# Reading an interface on L-threonylcarbamoyladenylate synthase, one mutation at a time

The target is L-threonylcarbamoyladenylate synthase from Gammaproteobacteria, possibly a single domain of it: MVFGNGLFMVFQNDLITISRIIESGGVVALPTEGVWGLSCHVDNLFAIQRLLDVKKRDLKKGLITLVIDFAHLKSWFARPVLDLAQNESGRPSTWVIPVNDDCPKILTGGGKSVAVRRVKMPYLVQLIRITGPLVSTSANRSGRTECISRWQVMNQLAGLVDHVAKGQTQGYRKPSTIRDMQTGTIIRD

The starting binder, a 65-residue minibinder, is the first current lead: MSFEKKFFKIVADFDATDIMLATDAYQAYKNGELTPEEFLYKLAQAPFDSEEFREELKKLFEEEQ

This is the structural model for those sequences.
Amino acid sequence: MVFGNGLFMVFQNDLITISRIIESGGVVALPTEGVWGLSCHVDNLFAIQRLLDVKKRDLKKGLITLVIDFAHLKSWFARPVLDLAQNESGRPSTWVIPVNDDCPKILTGGGKSVAVRRVKMPYLVQLIRITGPLVSTSANRSGRTECISRWQVMNQLAGLVDHVAKGQTQGYRKPSTIRDMQTGTIIRD
Amino acid sequence: MSFEKKFFKIVADFDATDIMLATDAYQAYKNGELTPEEFLYKLAQAPFDSEEFREELKKLFEEEQ
Repeated sequence: MVFGNGLFMVFQNDLITISRIIESGGVVALPTEGVWGLSCHVDNLFAIQRLLDVKKRDLKKGLITLVIDFAHLKSWFARPVLDLAQNESGRPSTWVIPVNDDCPKILTGGGKSVAVRRVKMPYLVQLIRITGPLVSTSANRSGRTECISRWQVMNQLAGLVDHVAKGQTQGYRKPSTIRDMQTGTIIRD
Repeated sequence: MSFEKKFFKIVADFDATDIMLATDAYQAYKNGELTPEEFLYKLAQAPFDSEEFREELKKLFEEEQ
């Protein structure tokens, strides 16, 4: 989404505000490629627990981690990241990646893998460059419809989160492709 | 279609992290860490506890014979 110069300045100031909130352990709603997501700092257990409370999400379901570079999570990975994932073009896939015990179990849902997406949306890239990896889940309360607009996010989650980002999704209507990092196989397209 | 492709086709309707959990169970089964019975038991629990899913999974094992 492209806006005029004045609105570009608004997005830059909003990004600075969001990065500071995340670094302080806050929970924010962010536009992503497809739907709005709830995010917090991957290293902040209290923020993750608050994110789960806001969403009323079962902690056994795990959570997606957003990166700009898989190398930022290298210490978690039980196996090398495939060249296919490193060189992925177009809309990012969500990769299911085997992990060791250094990966927090709240992210794996108690299993042996973590779901990771290497984002390419410029706004998210700029944010994660500042904050590092982020936890992510859809920006809706469990059992409610996913939010595709900022208005829907404000309606469901205003007052429950620390900030709702300005902006819009990239408009993709289907869930992300899911791929297995061990084989590169598409699990869901 | 291979067993693996058939399995992931029937789990494709679940959320991304549910598919992550199914992938974990399948890899453990494939690697011999779970027996067929242990694999089916893991996939009989939430979020996979629908009657329809269990029936499709059992059919898949029968077709493997």

The structures here are models, not experiments, and every effect on binding is likewise a computed judgement, drawn from how a structure prediction model rated the interface.

## I19F

What happens when a branched aliphatic side chain becomes an aromatic ring? Binder residue I19, on helix 2, packs against the target's I178 and R188. The mutation keeps the position hydrophobic but makes it bulkier.

The variant is predicted to impair binding, so I19 stays. The model finds no reliable placement for F19. The flat ring may simply be too large for a space that isoleucine fills well.

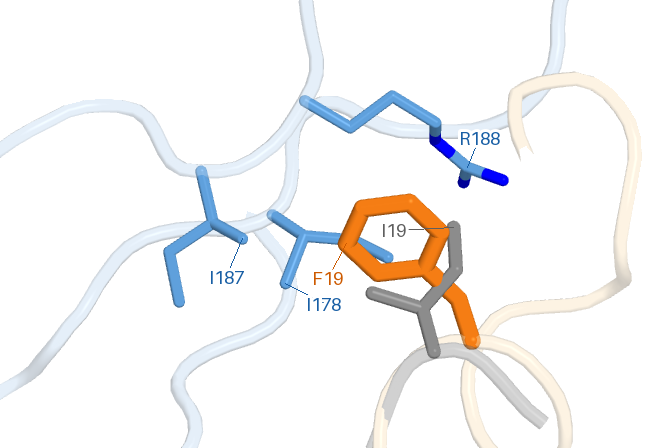
I19F on helix 2 of the binder, with the old side chain in gray, the new one in orange, and the target's I178, I187 and R188 in blue. Dashes in these pictures mark polar contacts in a single prediction; the discussion ignores those that don't recur across predictions.

## Q27Y

Can a residue at the margin of the interface do more? Binder Q27, further along helix 2, only brushes the target's Q182. Tyrosine brings an aromatic ring and keeps a polar end.

This variant is expected to be a stronger binder and becomes the current lead. Y27 packs on the target's D180 and Q182 and hydrogen-bonds to D180, while the binder's D15 loses its salt bridge with the target's K61. A likely reason for the gain is that tyrosine offers both a larger surface and a hydroxyl that can pair with an acidic residue.

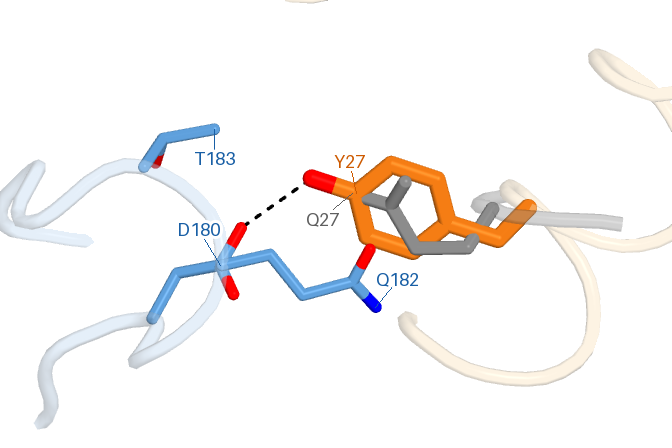
Q27Y on the binder, shown with the target's D180, Q182 and T183.

## I19K

With Y27 in place, could position 19 take a charge? I19 now packs on the target's I178, I187 and R188. Lysine would put a long, positively charged chain there.

The variant ranks far lower than the current lead, which is unchanged. K19 has no dependable position in the model. Lysine's charge is probably a poor match for two isoleucines and an arginine that is itself positive.

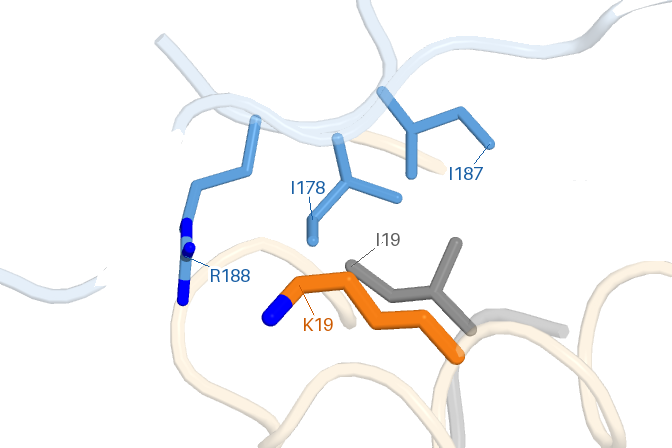
I19K on the binder, shown with the target's I178, I187 and R188.

## A12E

If positive charge is at issue near R188, what about a negative one? Binder A12, on helix 1, packs on the target's R188, and glutamate could in principle pair with it.

The predicted effect is close to nil, and the current lead keeps A12. E12 makes only slight contact with R188, and no salt bridge appears. Opposite charges nearby are evidently not enough here; the new side chain may gain little that alanine's snug contact did not already give.

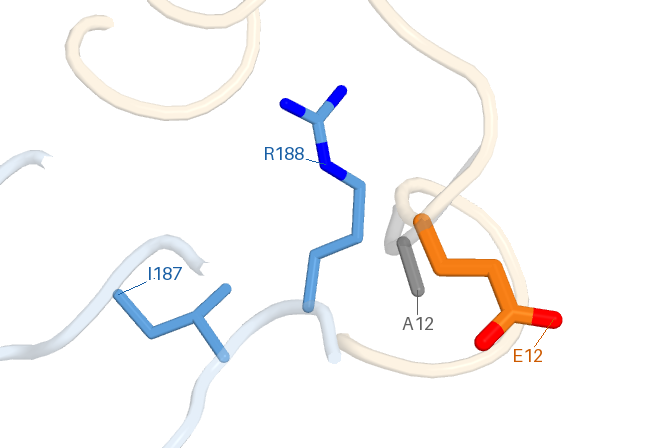
A12E on the binder, shown with the target's I187 and R188.

## F14Y and L21Y

Do two added hydroxyls help? Binder F14, in the loop before helix 2, uses its backbone to hydrogen-bond to the target's R188. Binder L21, on helix 2, packs on the target's K61 and G109. Both become tyrosine together.

The pair is expected to hurt binding, and neither mutation is kept. Neither tyrosine is placed with confidence. Added bulk and polarity may suit one or both sites badly, but this variant cannot say which.

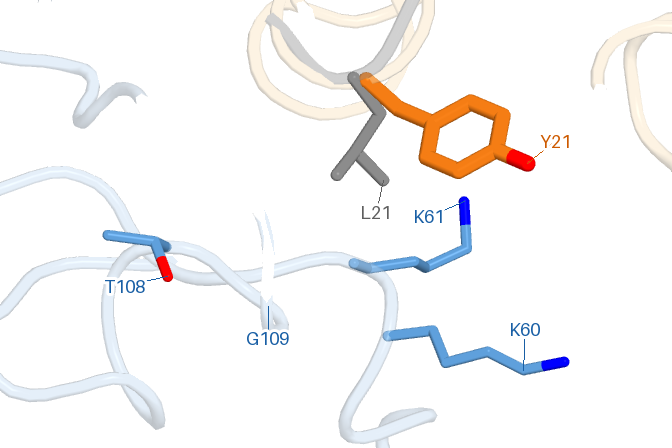
L21Y on the binder, shown with the target's K60, K61, T108 and G109.

## D18E and L21Y

What if L21Y is paired with a gentler change? Binder D18, on helix 2, forms a salt bridge with the target's K61, and glutamate keeps the charge on a longer chain. L21 still packs on K61 and G109 before its switch to tyrosine.

This variant ranks lower too, leaving the current lead as it was. The model is unsure of both new side chains. Tyrosine's extra size beside K61 could be disruptive, though the two mutations are not separated here.

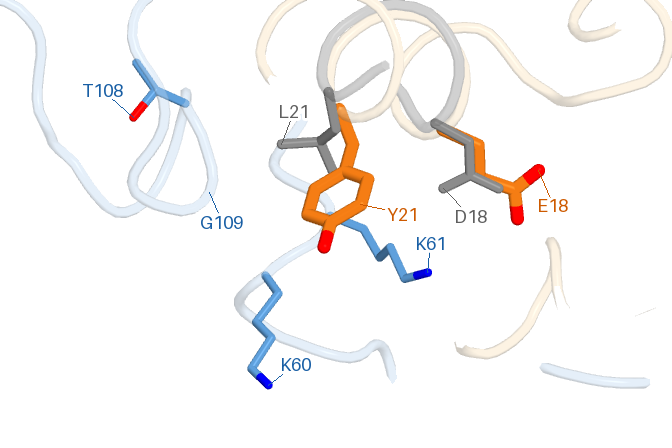
D18E and L21Y on the binder, shown with the target's K60, K61, T108 and G109.

## I19F, with Y27 present

Does the phenylalanine fare differently now that Y27 is part of the binder? I19 has the target's I178, I187 and R188 around it, one more packing partner than when this mutation was first made.

Binding is predicted to be much weaker, and I19 remains. F19 again lacks a settled position. The earlier inference still fits: an aromatic ring seems too bulky for this spot.

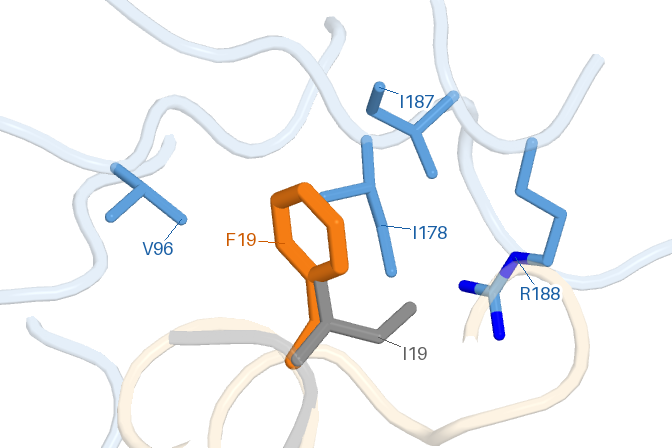
I19F on the Y27-containing binder, shown with the target's V96, I178, I187 and R188.

## D15Q

How much does the charge at position 15 matter when its contacts look faint? Binder D15, in the loop, only grazes the target's K61 and R188. Glutamine is polar but neutral.

The variant is expected to be a weaker binder, so D15 stays. Q15 lies at the edge of the target's E146 instead. Elsewhere, binder A16 loses its packing on I178, and D18 its salt bridge with K61. Removing a negative charge from a positively charged neighborhood is a plausible cause.

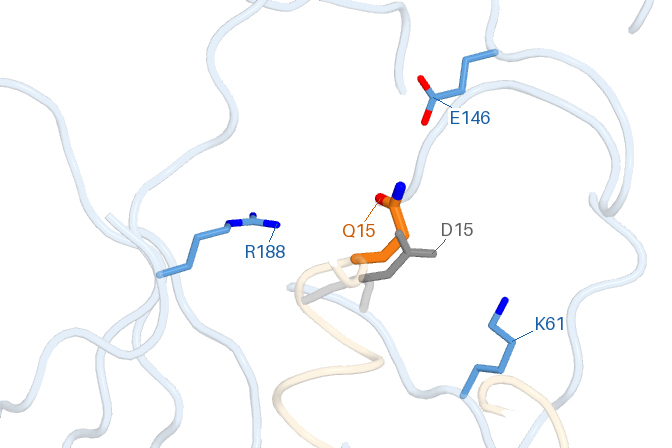
D15Q on the binder, shown with the target's K61, E146 and R188.

## F8Y

What can a single hydroxyl do? Binder F8, on helix 1, packs on the target's I187. Tyrosine keeps the ring and adds a polar tip.

The mutation is predicted to improve binding and joins Q27Y in the current lead. Y8 packs on T185 and I187 and hydrogen-bonds to the target's D180, while binder A16 gains contact with I64. The hydroxyl probably helps by adding a polar interaction without giving up the aromatic packing.

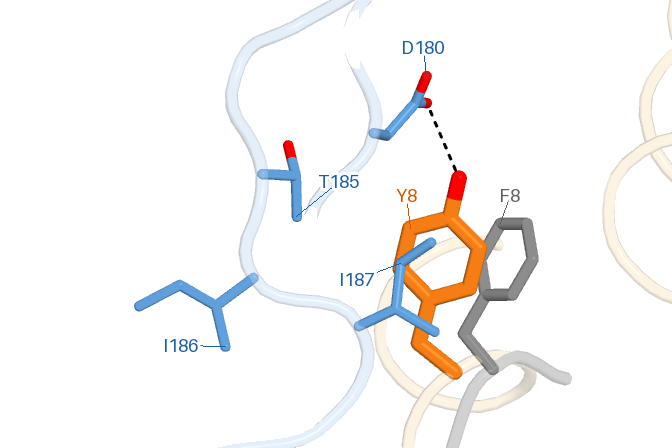
F8Y on the binder, shown with the target's D180, T185, I186 and I187.

## D18E

Taken alone, does a longer acid at position 18 matter? D18 holds its salt bridge with the target's K61, and only this residue changes.

The variant ranks about level with the current lead, which keeps D18. E18 retains the salt bridge and also packs on K61. Binder D15 gains a salt bridge with R57 and P47 touches K61, but Y8 loses its contacts with D180 and T185, and A16 its contact with I64. The preserved charge likely explains why so little changes overall.

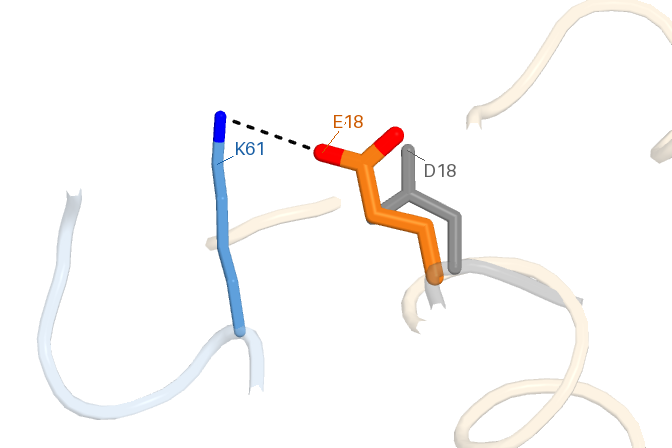
D18E on the binder, shown with the target's K61.

## D15E and F61L

Would the longer acid suit position 15? D15 now barely reaches the target's R188. The same variant changes F61, on helix 4, to leucine; F61 has no steady contact with the target.

The pair is predicted to improve binding, and both mutations enter the current lead. E15 forms salt bridges with the target's R57 and K61, whereas L61 still touches nothing on the target. Some contacts go: Y8 to D180, A16 to I64 and T23 to V96. Glutamate's extra length may let its charge reach two basic residues, but F61L's share is unknown.

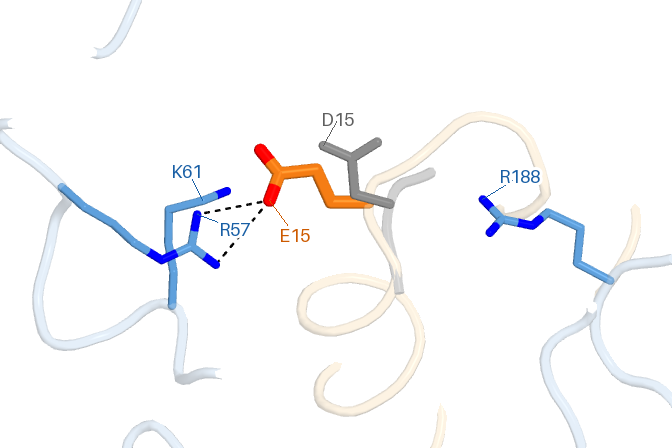
D15E on the binder, shown with the target's R57, K61 and R188.

## A12N and Y26F

Can position 12 take a small polar residue? A12 packs on the target's R188. Alongside A12N, Y26 on helix 2, which has no steady target contact, loses its hydroxyl as phenylalanine.

Together they are expected to hurt, and the current lead stands. Yet N12 still packs on R188, F26 remains off the target, and Y8 and A16 regain contacts with D180 and I64. Binder E4 does come near D180, a like charge, but the contacts do not clearly explain the result.

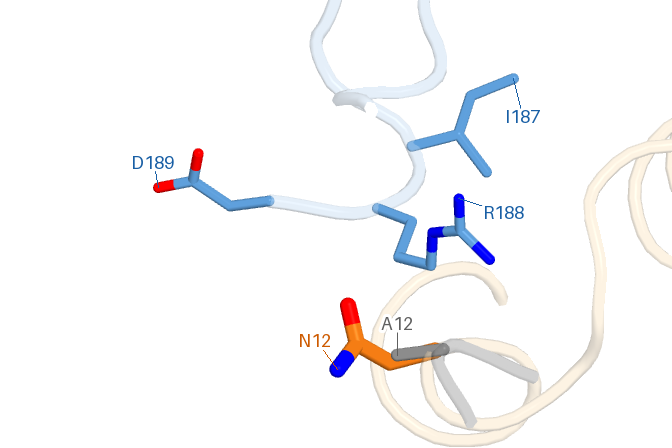
A12N on the binder, shown with the target's I187, R188 and D189.

## Y8K and D24I

What if two polar contacts are rewritten at once? Y8 packs on the target's T185 and I187. Binder D24, on helix 2, packs on K112 and hydrogen-bonds to the backbone of K112 and S113 and to S113's side chain. Lysine replaces the first, isoleucine the second.

The predicted loss is large, and both mutations are dropped. Neither new side chain has a trustworthy position. Isoleucine cannot replace the hydrogen bonds of D24's side chain, which is a likely contributor, though Y8K may share the blame.

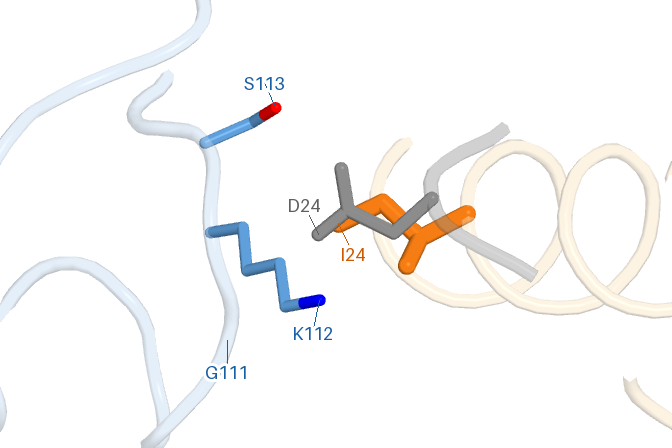
D24I on the binder, shown with the target's G111, K112 and S113.

## M20T

How much rests on one long hydrophobic side chain? Binder M20, on helix 2, packs on the target's V96, T108, S113, V114 and A115. Threonine is shorter and more polar.

This variant ranks far below the current lead, so M20 is retained. T20 cannot be placed with confidence. It is probably too short to fill the space methionine occupies.

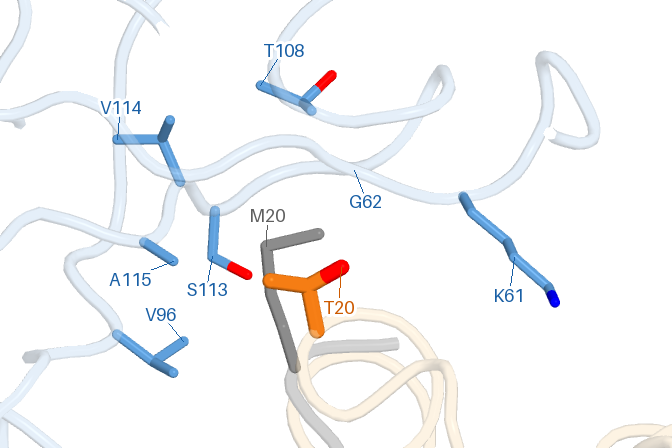
M20T on the binder, shown with the target's K61, G62, V96, T108, S113, V114 and A115.

## T23V and P36K

Does more hydrophobic surface beside M20 add anything? Binder T23, on helix 2, skims the target's I187; P36, on helix 3, has no steady target contact. They become valine and lysine.

Predicted binding is essentially unchanged, and neither mutation is adopted. V23 packs on V96 and Y8 regains its hydrogen bond to D180, but L21 loses G109 and E4 sits near D180's like charge. These gains and losses may roughly cancel.

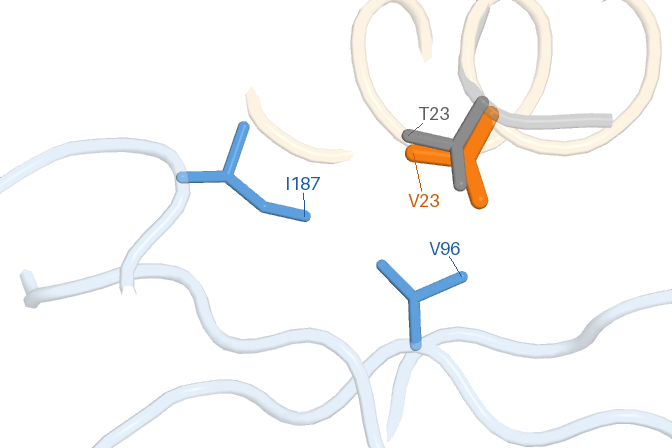
T23V on the binder, shown with the target's V96 and I187.

## The design that comes out ahead

The best design overall is the D15E and F61L variant, which also carries Q27Y and F8Y. It is predicted to bind far better than the starting binder: MSFEKKFYKIVADFEATDIMLATDAYYAYKNGELTPEEFLYKLAQAPFDSEEFREELKKLLEEEQ

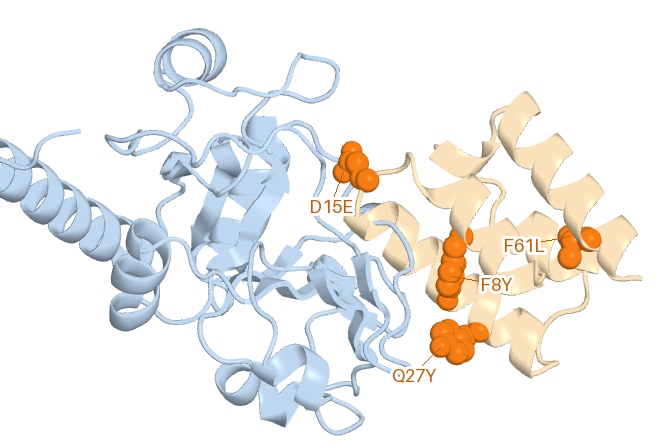
The whole final complex, with the target in pale blue, the binder in pale orange, and the side chains that differ from the start as orange spheres.

## What this target wants from a binder

The predictions favor a helix 2 with a hydrophobic core and charged flanks. Position 20 needs a long, flexible hydrophobic side chain, and threonine is a poor substitute. Position 19 favors isoleucine; phenylalanine and lysine both fare badly. L21 looks worth keeping, although L21Y was only modelled alongside other mutations.

Around the target's R57 and K61, acidic side chains suit best. Position 18 accepts aspartate or glutamate, while position 15 should stay negative, with glutamate promising but not isolated from F61L. D24's hydrogen bonds near K112 and S113 also seem worth preserving, with the caution that D24I was paired with Y8K.

Near D180, tyrosine is favored at positions 8 and 27, though Y8's hydrogen bond comes and goes between models. Position 12 is best left as alanine: glutamate brings no gain, and asparagine appeared only in a weaker pair. Above all, avoid trading well-packed hydrophobic residues for ones that are too bulky, too short or charged.